The target is the carrier domain of tyrocidine synthase 2 from Brevibacillus parabrevis.

Target sequence: APTTELEQKLVAIWEQILGVSPIGIQDHFFTLGGHSLKAIQLISRIQKECQADVPLRVLFEQPTIQALAAYVEGGE

Starting antibody Fv, numbered sequentially along each chain: VH: EVQLVQSGAEVKKPGSSVKVSCKASGGSFRDYAISWVRQAPGQGLEWMGVIIPIFGSTNYAQKFQGRVTITADESTSTAYMELSSLRSEDTAVYYCARGTGNGLALLYWGQGTLVTVSS VL: NFMLTQPHSVSESPGKTVTISCTRSSGNIGDNNVQWYQQRPGSAPTTVIYEKNTRPSGVPDRFSGSIDSSSNSASLTISGLKTEDEADYYCQSFDFSVFYMVFGGGTKLTVL

Computed backbone of the complex, before any changes:
């Protein structure tokens, strides 16, 4: 379950882009119906709504809300 | 620094195909989107399509769907754009361009490849 | 599906400031970042502004970008104009409804 404000924002963004709910923070973006073009859309939404730049590599390698939240908060 | 070096100019007959290469140096190749953009004489920039090598995926502008194929060879850090069924209106300078980390911006541009289609 | 409209040409004197507009036909200009490319005659484009207002290394700080939500437009502003700034300028954004890059038609800047 999402436990931070950032994780809650990411759940909402993923639900909108993927059209699936509920989404857990350890669910895999690509298993839920994500693909490369939706990944670009997701990264654009994160930049706009969370003011963070996420490389495509990060989503490819660790495609969960939990991992994205850690990346955004850690600034890696 | 990132550099994109394209293959040389080509003269082609209508109905044939052309394949333009774009060799990237400096940095990881597979992590970044490569777009192809063309410019007909005296005209503006026109996006043709994109390849995202880390996902092995492509997307093409509707105008070129069915005629364009964009590929990448990670072992040589080279992207390719092949345009088939060439017409005189395909005469243009063809550019490859690479973004940074999010794939939404074009930051590095190749030098361009002139393709002339004439009878 | 949106288009980006730019004036065909603008001109201004050396040392002055020019602004090149880029108007989005539908949706909100602020939903996506806007990039700006410079193309000198006979040369490949180069990037002068990407994302909000980021300049690549080597681009002078007299180049800046902005968004105006009320006019649904982006602008490239070049202060302290130099003759070397004479070029074609293109804005660009991304249309997520079709996953397509959209370029403006280009603006020819003349420095008189």
């Amino acid at each position: 379950a999402p436990t931070t404000e950032l994780e809650q924002k990411l759940v909402a963004i993923w639900e909108q882009i993927l059209g699936v709910s509920p989404i857990g923070i350890q669910d895999h973006f690509f298993t839920l119906g994500g693909h490369s073009l939706k990944a670009i859309q997701l990264i654009s939404r994160i930049q706009k709504e969370c003011q963070a730049d996420v490389p495509l590599r990060v989503l490819f390698e660790q495609p969960t809300i939990q991992a994205l939240a850690a990346y955004v908060e850690g600034g890696e | 620094e990132v550099q994109l070096v394209q293959s040389g100019a080509e003269v082609k007959k209508p109905g044939s195909s052309v394949k333009v290469s774009c060799k990237a140096s400096g940095g990881s190749f597979r992590d970044y989107a490569i777009s192809w953009v063309r410019q007909a004489p005296g005209q503006g920039l026109e996006w043709m399509g994109v390849i995202i090598p880390i996902f092995g995926s492509t997307n093409y502008a509707q105008k070129f769907q069915g005629r364009v194929t964009i590929t990448a060879d990670e072992s040589t850090s080279t992207a390719y754009m092949e345009l088939s069924s060439l017409r005189s209106e395909d005469t243009a300078v063809y550019y490859c361009a690479r973004g940074t980390g999010n794939g939404l911006a074009l930051l590095y541009w190749g030098q361009g490849t002139l393709v002339t289609v004439s009878s | 599906n949106f288009m980006l409209t730019q004036p065909h040409s603008v001109s201004e004197s050396p040392g002055k400031t020019v602004t090149i507009s880029c108007t989005r036909s539908s949706g909100n200009i602020g939903d996506n970042n806007v990039q700006w490319y410079q193309q000198r005659p006979g040369s490949a484009p180069t990037t002068v502004i990407y994302e909000k207002n980021t300049r690549p290394s080597g681009v002078p700080d007299r180049f800046s970008g902005s968004i105006d939500s009320s006019s649904n437009s982006a602008s490239l502003t070049i202060s302290g104009l130099k003759t070397e700034d004479e070029a074609d300028y293109y804005c660009q954004s991304f249309d997520f409804s079709v996953f397509y890059m959209v370029f403006g038609g280009g603006t020819k800047l003349t420095v008189l």

All structures and binding outcomes here are computed predictions, not measurements.

## Candidate 1

Q: How does heavy-chain L104F with light-chain V98T compare with the starting design, the first incumbent?

A: Predicted binding is slightly reduced. In CDR-H3, Phe104 keeps leucine's contacts with target Ile40 and Ser44 and adds Gln41, while light-chain position 98 makes no lasting contact either way. Hydrogen bonds to target Leu56 and Gln47 disappear, perhaps because the larger ring shifts the fit.

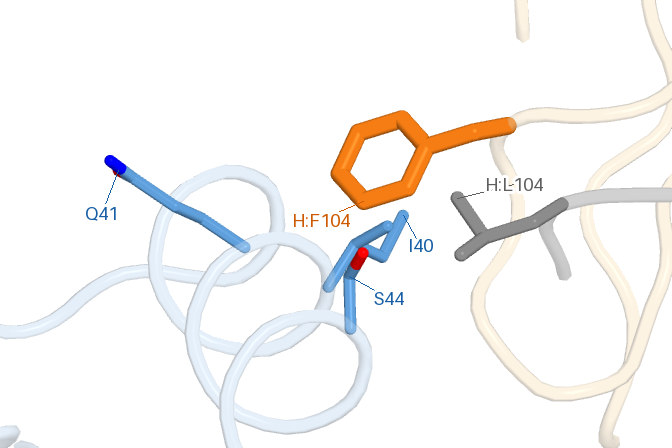
Heavy-chain L104F beside target Ile40, Gln41 and Ser44, with the old side chain gray, the new one orange and target residues blue. These views use one predicted model apiece and draw its polar contacts as dashes; only those that persist from model to model count as bonds in the text.

## Candidate 2

Q: What follows from heavy-chain G101I and L104N together?

A: A large predicted loss. In the incumbent, Gly101 forms a backbone-to-backbone hydrogen bond with target Leu56, and Leu104 rests against target Ile40 and Ser44. The candidate cannot be placed reliably. Polar asparagine may suit Ile40 poorly, but the substitutions' effects cannot be separated.

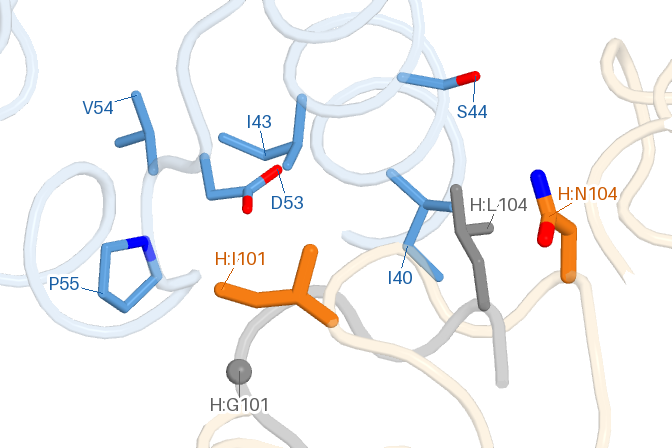
Heavy-chain G101I and L104N with target Ile40, Ile43, Ser44, Asp53, Val54 and Pro55.

## Candidate 3

Q: How do heavy-chain N102V and L104Q fare?

A: They come out far behind in the prediction. Asn102 only grazes the target, whereas Leu104 supplies nonpolar packing that glutamine may not reproduce. With no dependable structure for the candidate, either substitution could be responsible.

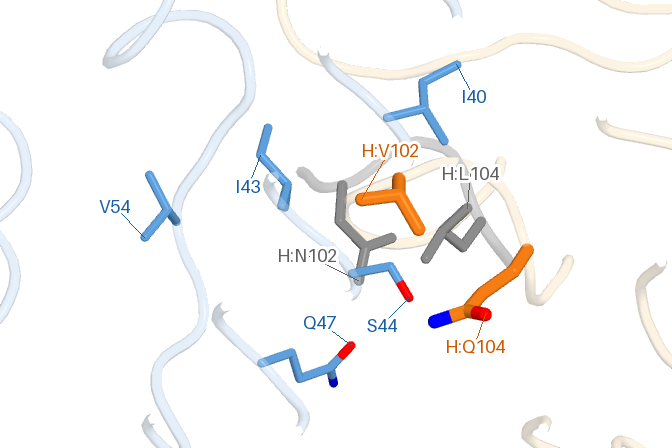
Heavy-chain N102V and L104Q with target Ile40, Ile43, Ser44, Gln47 and Val54.

## Candidate 4

Q: What happens with heavy-chain F55L and light-chain N33D?

A: This is expected to be a much weaker binder. Phe55 in CDR-H2 nestles among target Phe30, Ser36, Ala39, Leu56 and Phe60, and Asn33 in CDR-L1 hydrogen-bonds to target Gln47. The new contacts are uncertain. Leucine may underfill that largely hydrophobic patch, and aspartate may disturb the hydrogen bond.

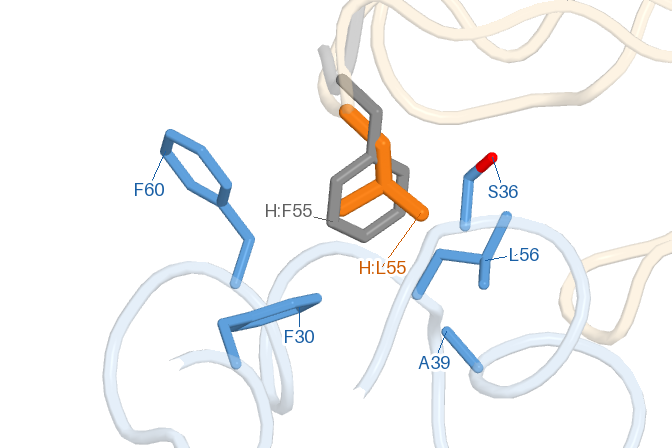
Heavy-chain F55L with target Phe30, Ser36, Ala39, Leu56 and Phe60.

## Candidate 5

Q: What does heavy-chain I54V do in CDR-H2?

A: It reduces predicted binding. Ile54 touches target Arg57 and Phe60, but the shorter valine reaches only Phe60. The missing methyl group appears to matter, even though heavy-chain Arg30 gains a salt bridge with target Glu61.

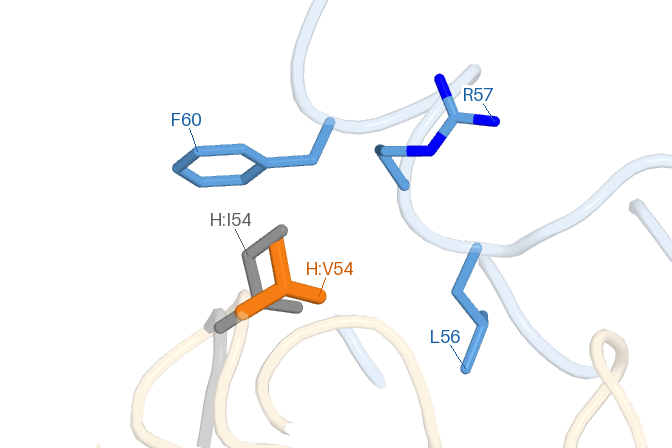
Heavy-chain I54V with target Leu56, Arg57 and Phe60.

## Candidate 6

Q: Where does heavy-chain L104V with light-chain N33H rank?

A: It underperforms the incumbent in silico, and its placement on the target is unresolved. Valine may fall short of leucine's contacts with target Ile40 and Ser44, or histidine may fail to replace asparagine's hydrogen bond to target Gln47.

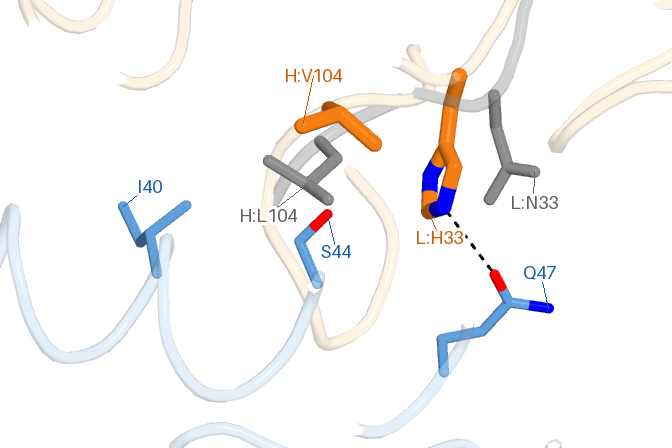
Light-chain N33H and heavy-chain L104V with target Ile40, Ser44 and Gln47.

## Candidate 7

Q: What is the effect of light-chain E51L in CDR-L2?

A: Predicted binding is essentially unchanged, so the incumbent stays. Leucine removes a negative charge near target Asp53 and lies against Gln47, while heavy-chain Thr100 gains hydrogen bonds to both. However, heavy-chain Gly101 and light-chain Asn33 lose theirs to the target, so the effects may cancel.

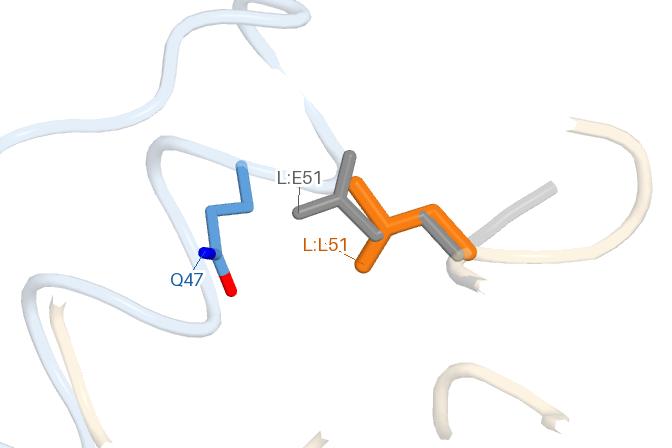
Light-chain E51L near target Gln47, with the old binder laid onto the new pose.

## Candidate 8

Q: How does heavy-chain I52V in CDR-H2 compare?

A: It comes out behind in the prediction. Ile52 presses against target Ile40, whereas valine meets Ser36 instead, and heavy-chain Phe55 and Gly101 lose hold of target Leu56. Isoleucine's longer nonpolar reach probably helps seat the heavy chain.

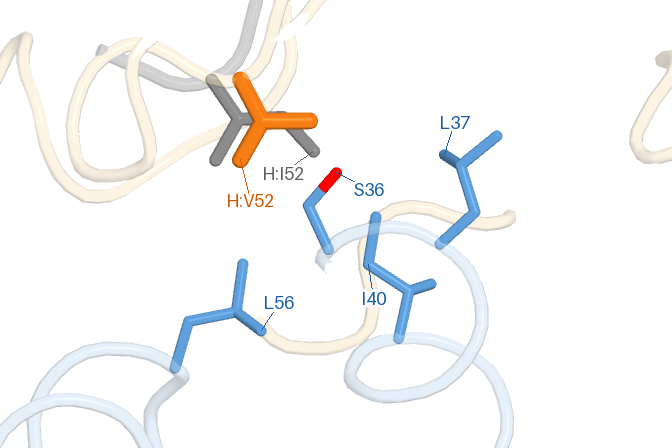
Heavy-chain I52V with target Ser36, Leu37, Ile40 and Leu56.

## Candidate 9

Q: What if heavy-chain F55L is paired with light-chain F96Y?

A: Predicted binding is sharply reduced, and no trustworthy arrangement emerges. Phe96 in CDR-L3 ordinarily lies along a target helix at Ile40, Gln41 and Ser44, where an added hydroxyl might not fit. Both F55L candidates do badly, which casts suspicion on losing that ring without isolating it.

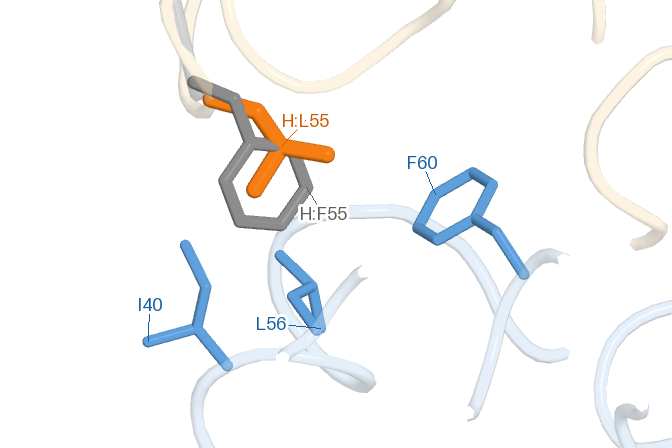
Heavy-chain F55L with target Ile40, Leu56 and Phe60, with the old binder laid onto the new pose.

## Candidate 10

Q: What does heavy-chain S57T change in CDR-H2?

A: It draws level in the prediction and is not kept. Threonine preserves serine's hydrogen bond to target Ser36 and adds packing against Ser36 and Leu37. Contacts lost elsewhere, with target Ala39 and Ser44, may offset this.

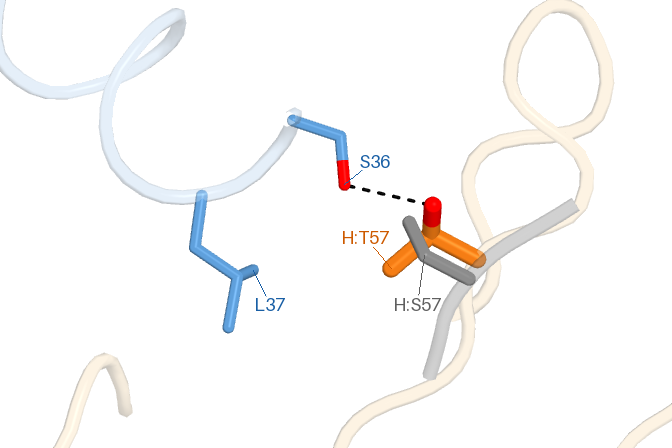
Heavy-chain S57T with target Ser36 and Leu37.

## Candidate 11

Q: How does light-chain D31S in CDR-L1 fare?

A: Predicted binding is about the same, and the incumbent remains. Aspartate's salt bridge with target Lys48 gives way to a glancing contact. Light-chain Asn33 and Lys52 pick up hydrogen bonds to that residue, which may compensate.

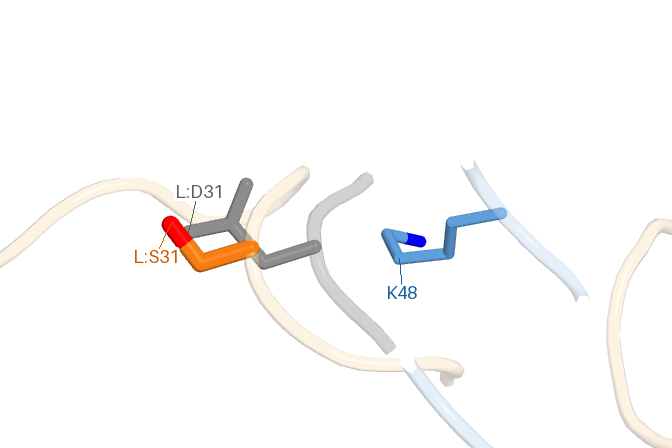
Light-chain D31S with target Lys48.

## Candidate 12

Q: What follows from light-chain K52D in CDR-L2?

A: A large predicted gain makes this the new incumbent. Lys52 has no stable partner, whereas Asp52 forms a salt bridge with target Lys48. The backbone of light-chain Asn32 also hydrogen-bonds to that lysine. Reversing the charge probably turns an unfavorable positive neighbor into an attractive one.

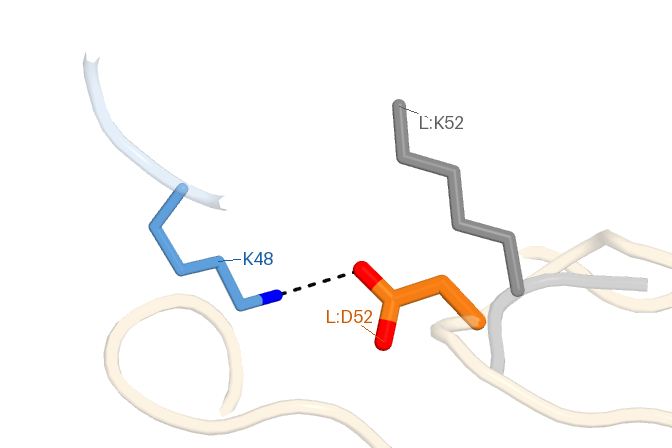
Light-chain K52D with target Lys48.

## Candidate 13

Q: With Asp52 in place, what do light-chain T54K and F99N do?

A: Predicted binding is slightly improved, and both are carried forward. In CDR-L2, Lys54 forms a salt bridge with target Asp53, where threonine has no persistent contact. In CDR-L3, Asn99 touches target Leu37 as phenylalanine does, and light-chain Phe94 joins it. The charge pair is a plausible cause, but neither substitution is tested alone.

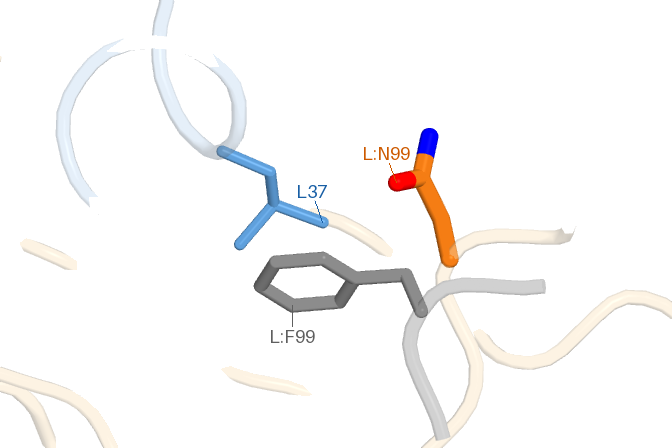
Light-chain F99N with target Leu37.

## Candidate 14

Q: How does heavy-chain F55W compare?

A: It ties in silico, so Phe55 stays. Tryptophan gives up target Phe30, reaches Ile40 and Leu59, and hydrogen-bonds to the Leu56 backbone. This patch seems to accept either aromatic ring, with no net benefit from the larger one.

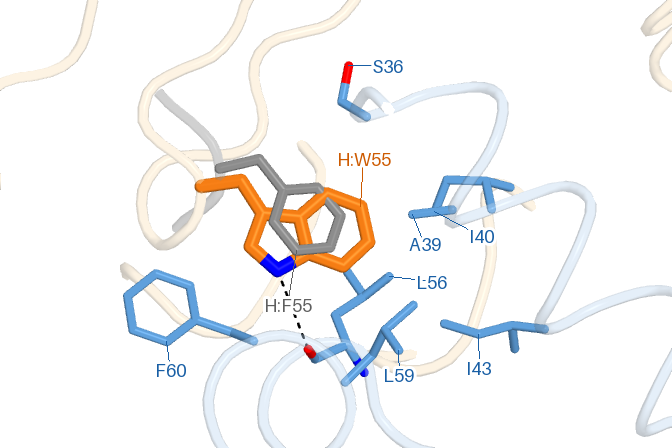
Heavy-chain F55W with target Ser36, Ala39, Ile40, Ile43, Leu56, Leu59 and Phe60.

## Candidate 15

Q: What is the effect of heavy-chain G101E?

A: The candidate is expected to be a stronger binder and becomes the incumbent. Glu101 keeps glycine's backbone hydrogen bond to target Leu56 and adds packing against Pro55, while heavy-chain Asn102 hydrogen-bonds to target Asp53. Glutamate makes no salt bridge, suggesting that covering the proline matters more than charge.

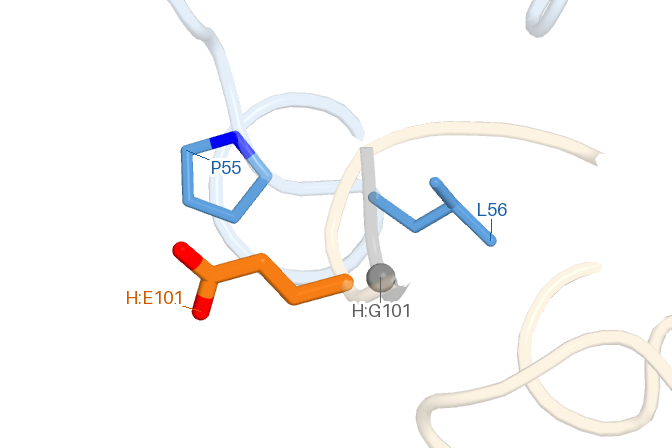
Heavy-chain G101E with target Pro55 and Leu56.

## Candidate 16

Q: What happens when heavy-chain F55W accompanies light-chain F96E?

A: The pair underperforms by a wide margin in silico. Trp55 still occupies the hydrophobic patch, but Glu96 trades phenylalanine's packing against target Ile40, Gln41 and Ser44 for a backbone hydrogen bond to Gln41. Light-chain Lys54 also loses its salt bridge. Since F55W alone is neutral in the preceding incumbent, F96E is the likelier cause.

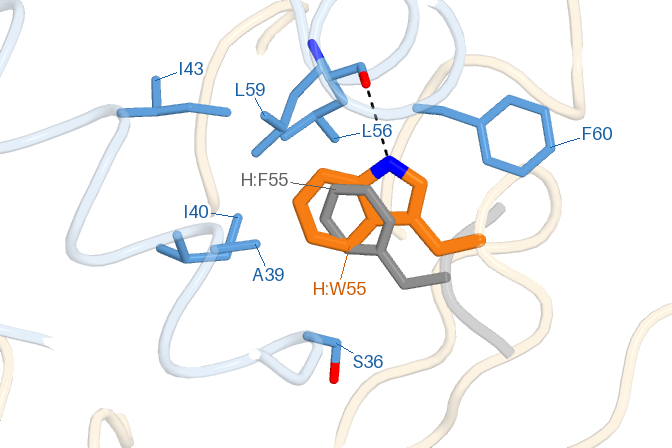
Heavy-chain F55W with target Ser36, Ala39, Ile40, Ile43, Leu56, Leu59 and Phe60.

## Candidate 17

Q: Where does light-chain N99K rank?

A: It falls slightly behind in the prediction. Lysine retains asparagine's contact with target Leu37 and adds a hydrogen bond to His35, so the contacts do not explain the decline.

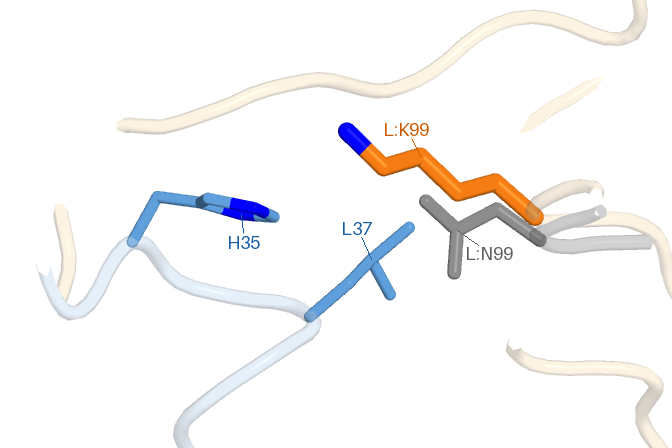
Light-chain N99K with target His35 and Leu37.

## Candidate 18

Q: What does heavy-chain E101V do?

A: Predicted binding is effectively unchanged, and Glu101 is retained. Valine keeps both the packing against target Pro55 and the backbone bond to Leu56, although light-chain Glu51 loses a hydrogen bond to target Gln47. This supports the inference that position 101 needs no charge.

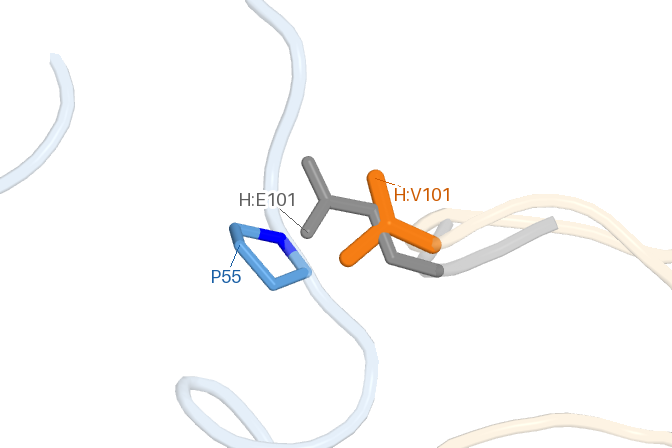
Heavy-chain E101V with target Pro55.

## The resulting design

The best design carries light-chain K52D, T54K and F99N with heavy-chain G101E. It comes out far ahead of the start in the prediction, and its interface is modelled with confidence.

Final sequence: VH: EVQLVQSGAEVKKPGSSVKVSCKASGGSFRDYAISWVRQAPGQGLEWMGVIIPIFGSTNYAQKFQGRVTITADESTSTAYMELSSLRSEDTAVYYCARGTENGLALLYWGQGTLVTVSS VL: NFMLTQPHSVSESPGKTVTISCTRSSGNIGDNNVQWYQQRPGSAPTTVIYEDNKRPSGVPDRFSGSIDSSSNSASLTISGLKTEDEADYYCQSFDFSVNYMVFGGGTKLTVL

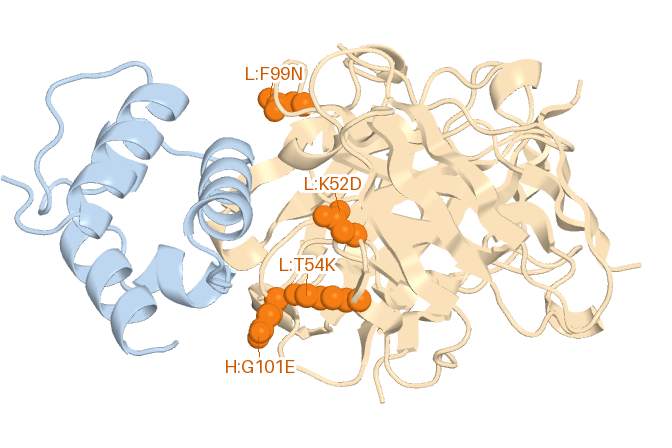
The whole final complex, with the target pale blue, the binder pale orange and side chains that differ from the start as orange spheres.

## What the target wants

The predictions favor a nonpolar core against the target's helices. Heavy-chain position 55 suits an aromatic ring, phenylalanine or tryptophan, facing target Ala39, Leu56 and Phe60. Isoleucine is preferred to valine at heavy-chain positions 52 and 54. Heavy-chain Leu104 and light-chain Phe96 cover target Ile40, and every candidate replacing either falls behind, though always with a second substitution present.

Around that core, the predictions favor complementary charges in CDR-L2: above all light-chain Asp52 opposite target Lys48, and more tentatively light-chain Lys54 opposite target Asp53. Heavy-chain position 101 does best with a side chain, glutamate or valine, that covers target Pro55 while its backbone bonds to Leu56.

The changes to avoid, by these predictions, are shortening the core's hydrophobic side chains, making them polar or charged, and placing lysine opposite target Lys48. Extra contacts alone, as with heavy-chain Thr57 or light-chain Lys99, do not ensure a predicted gain.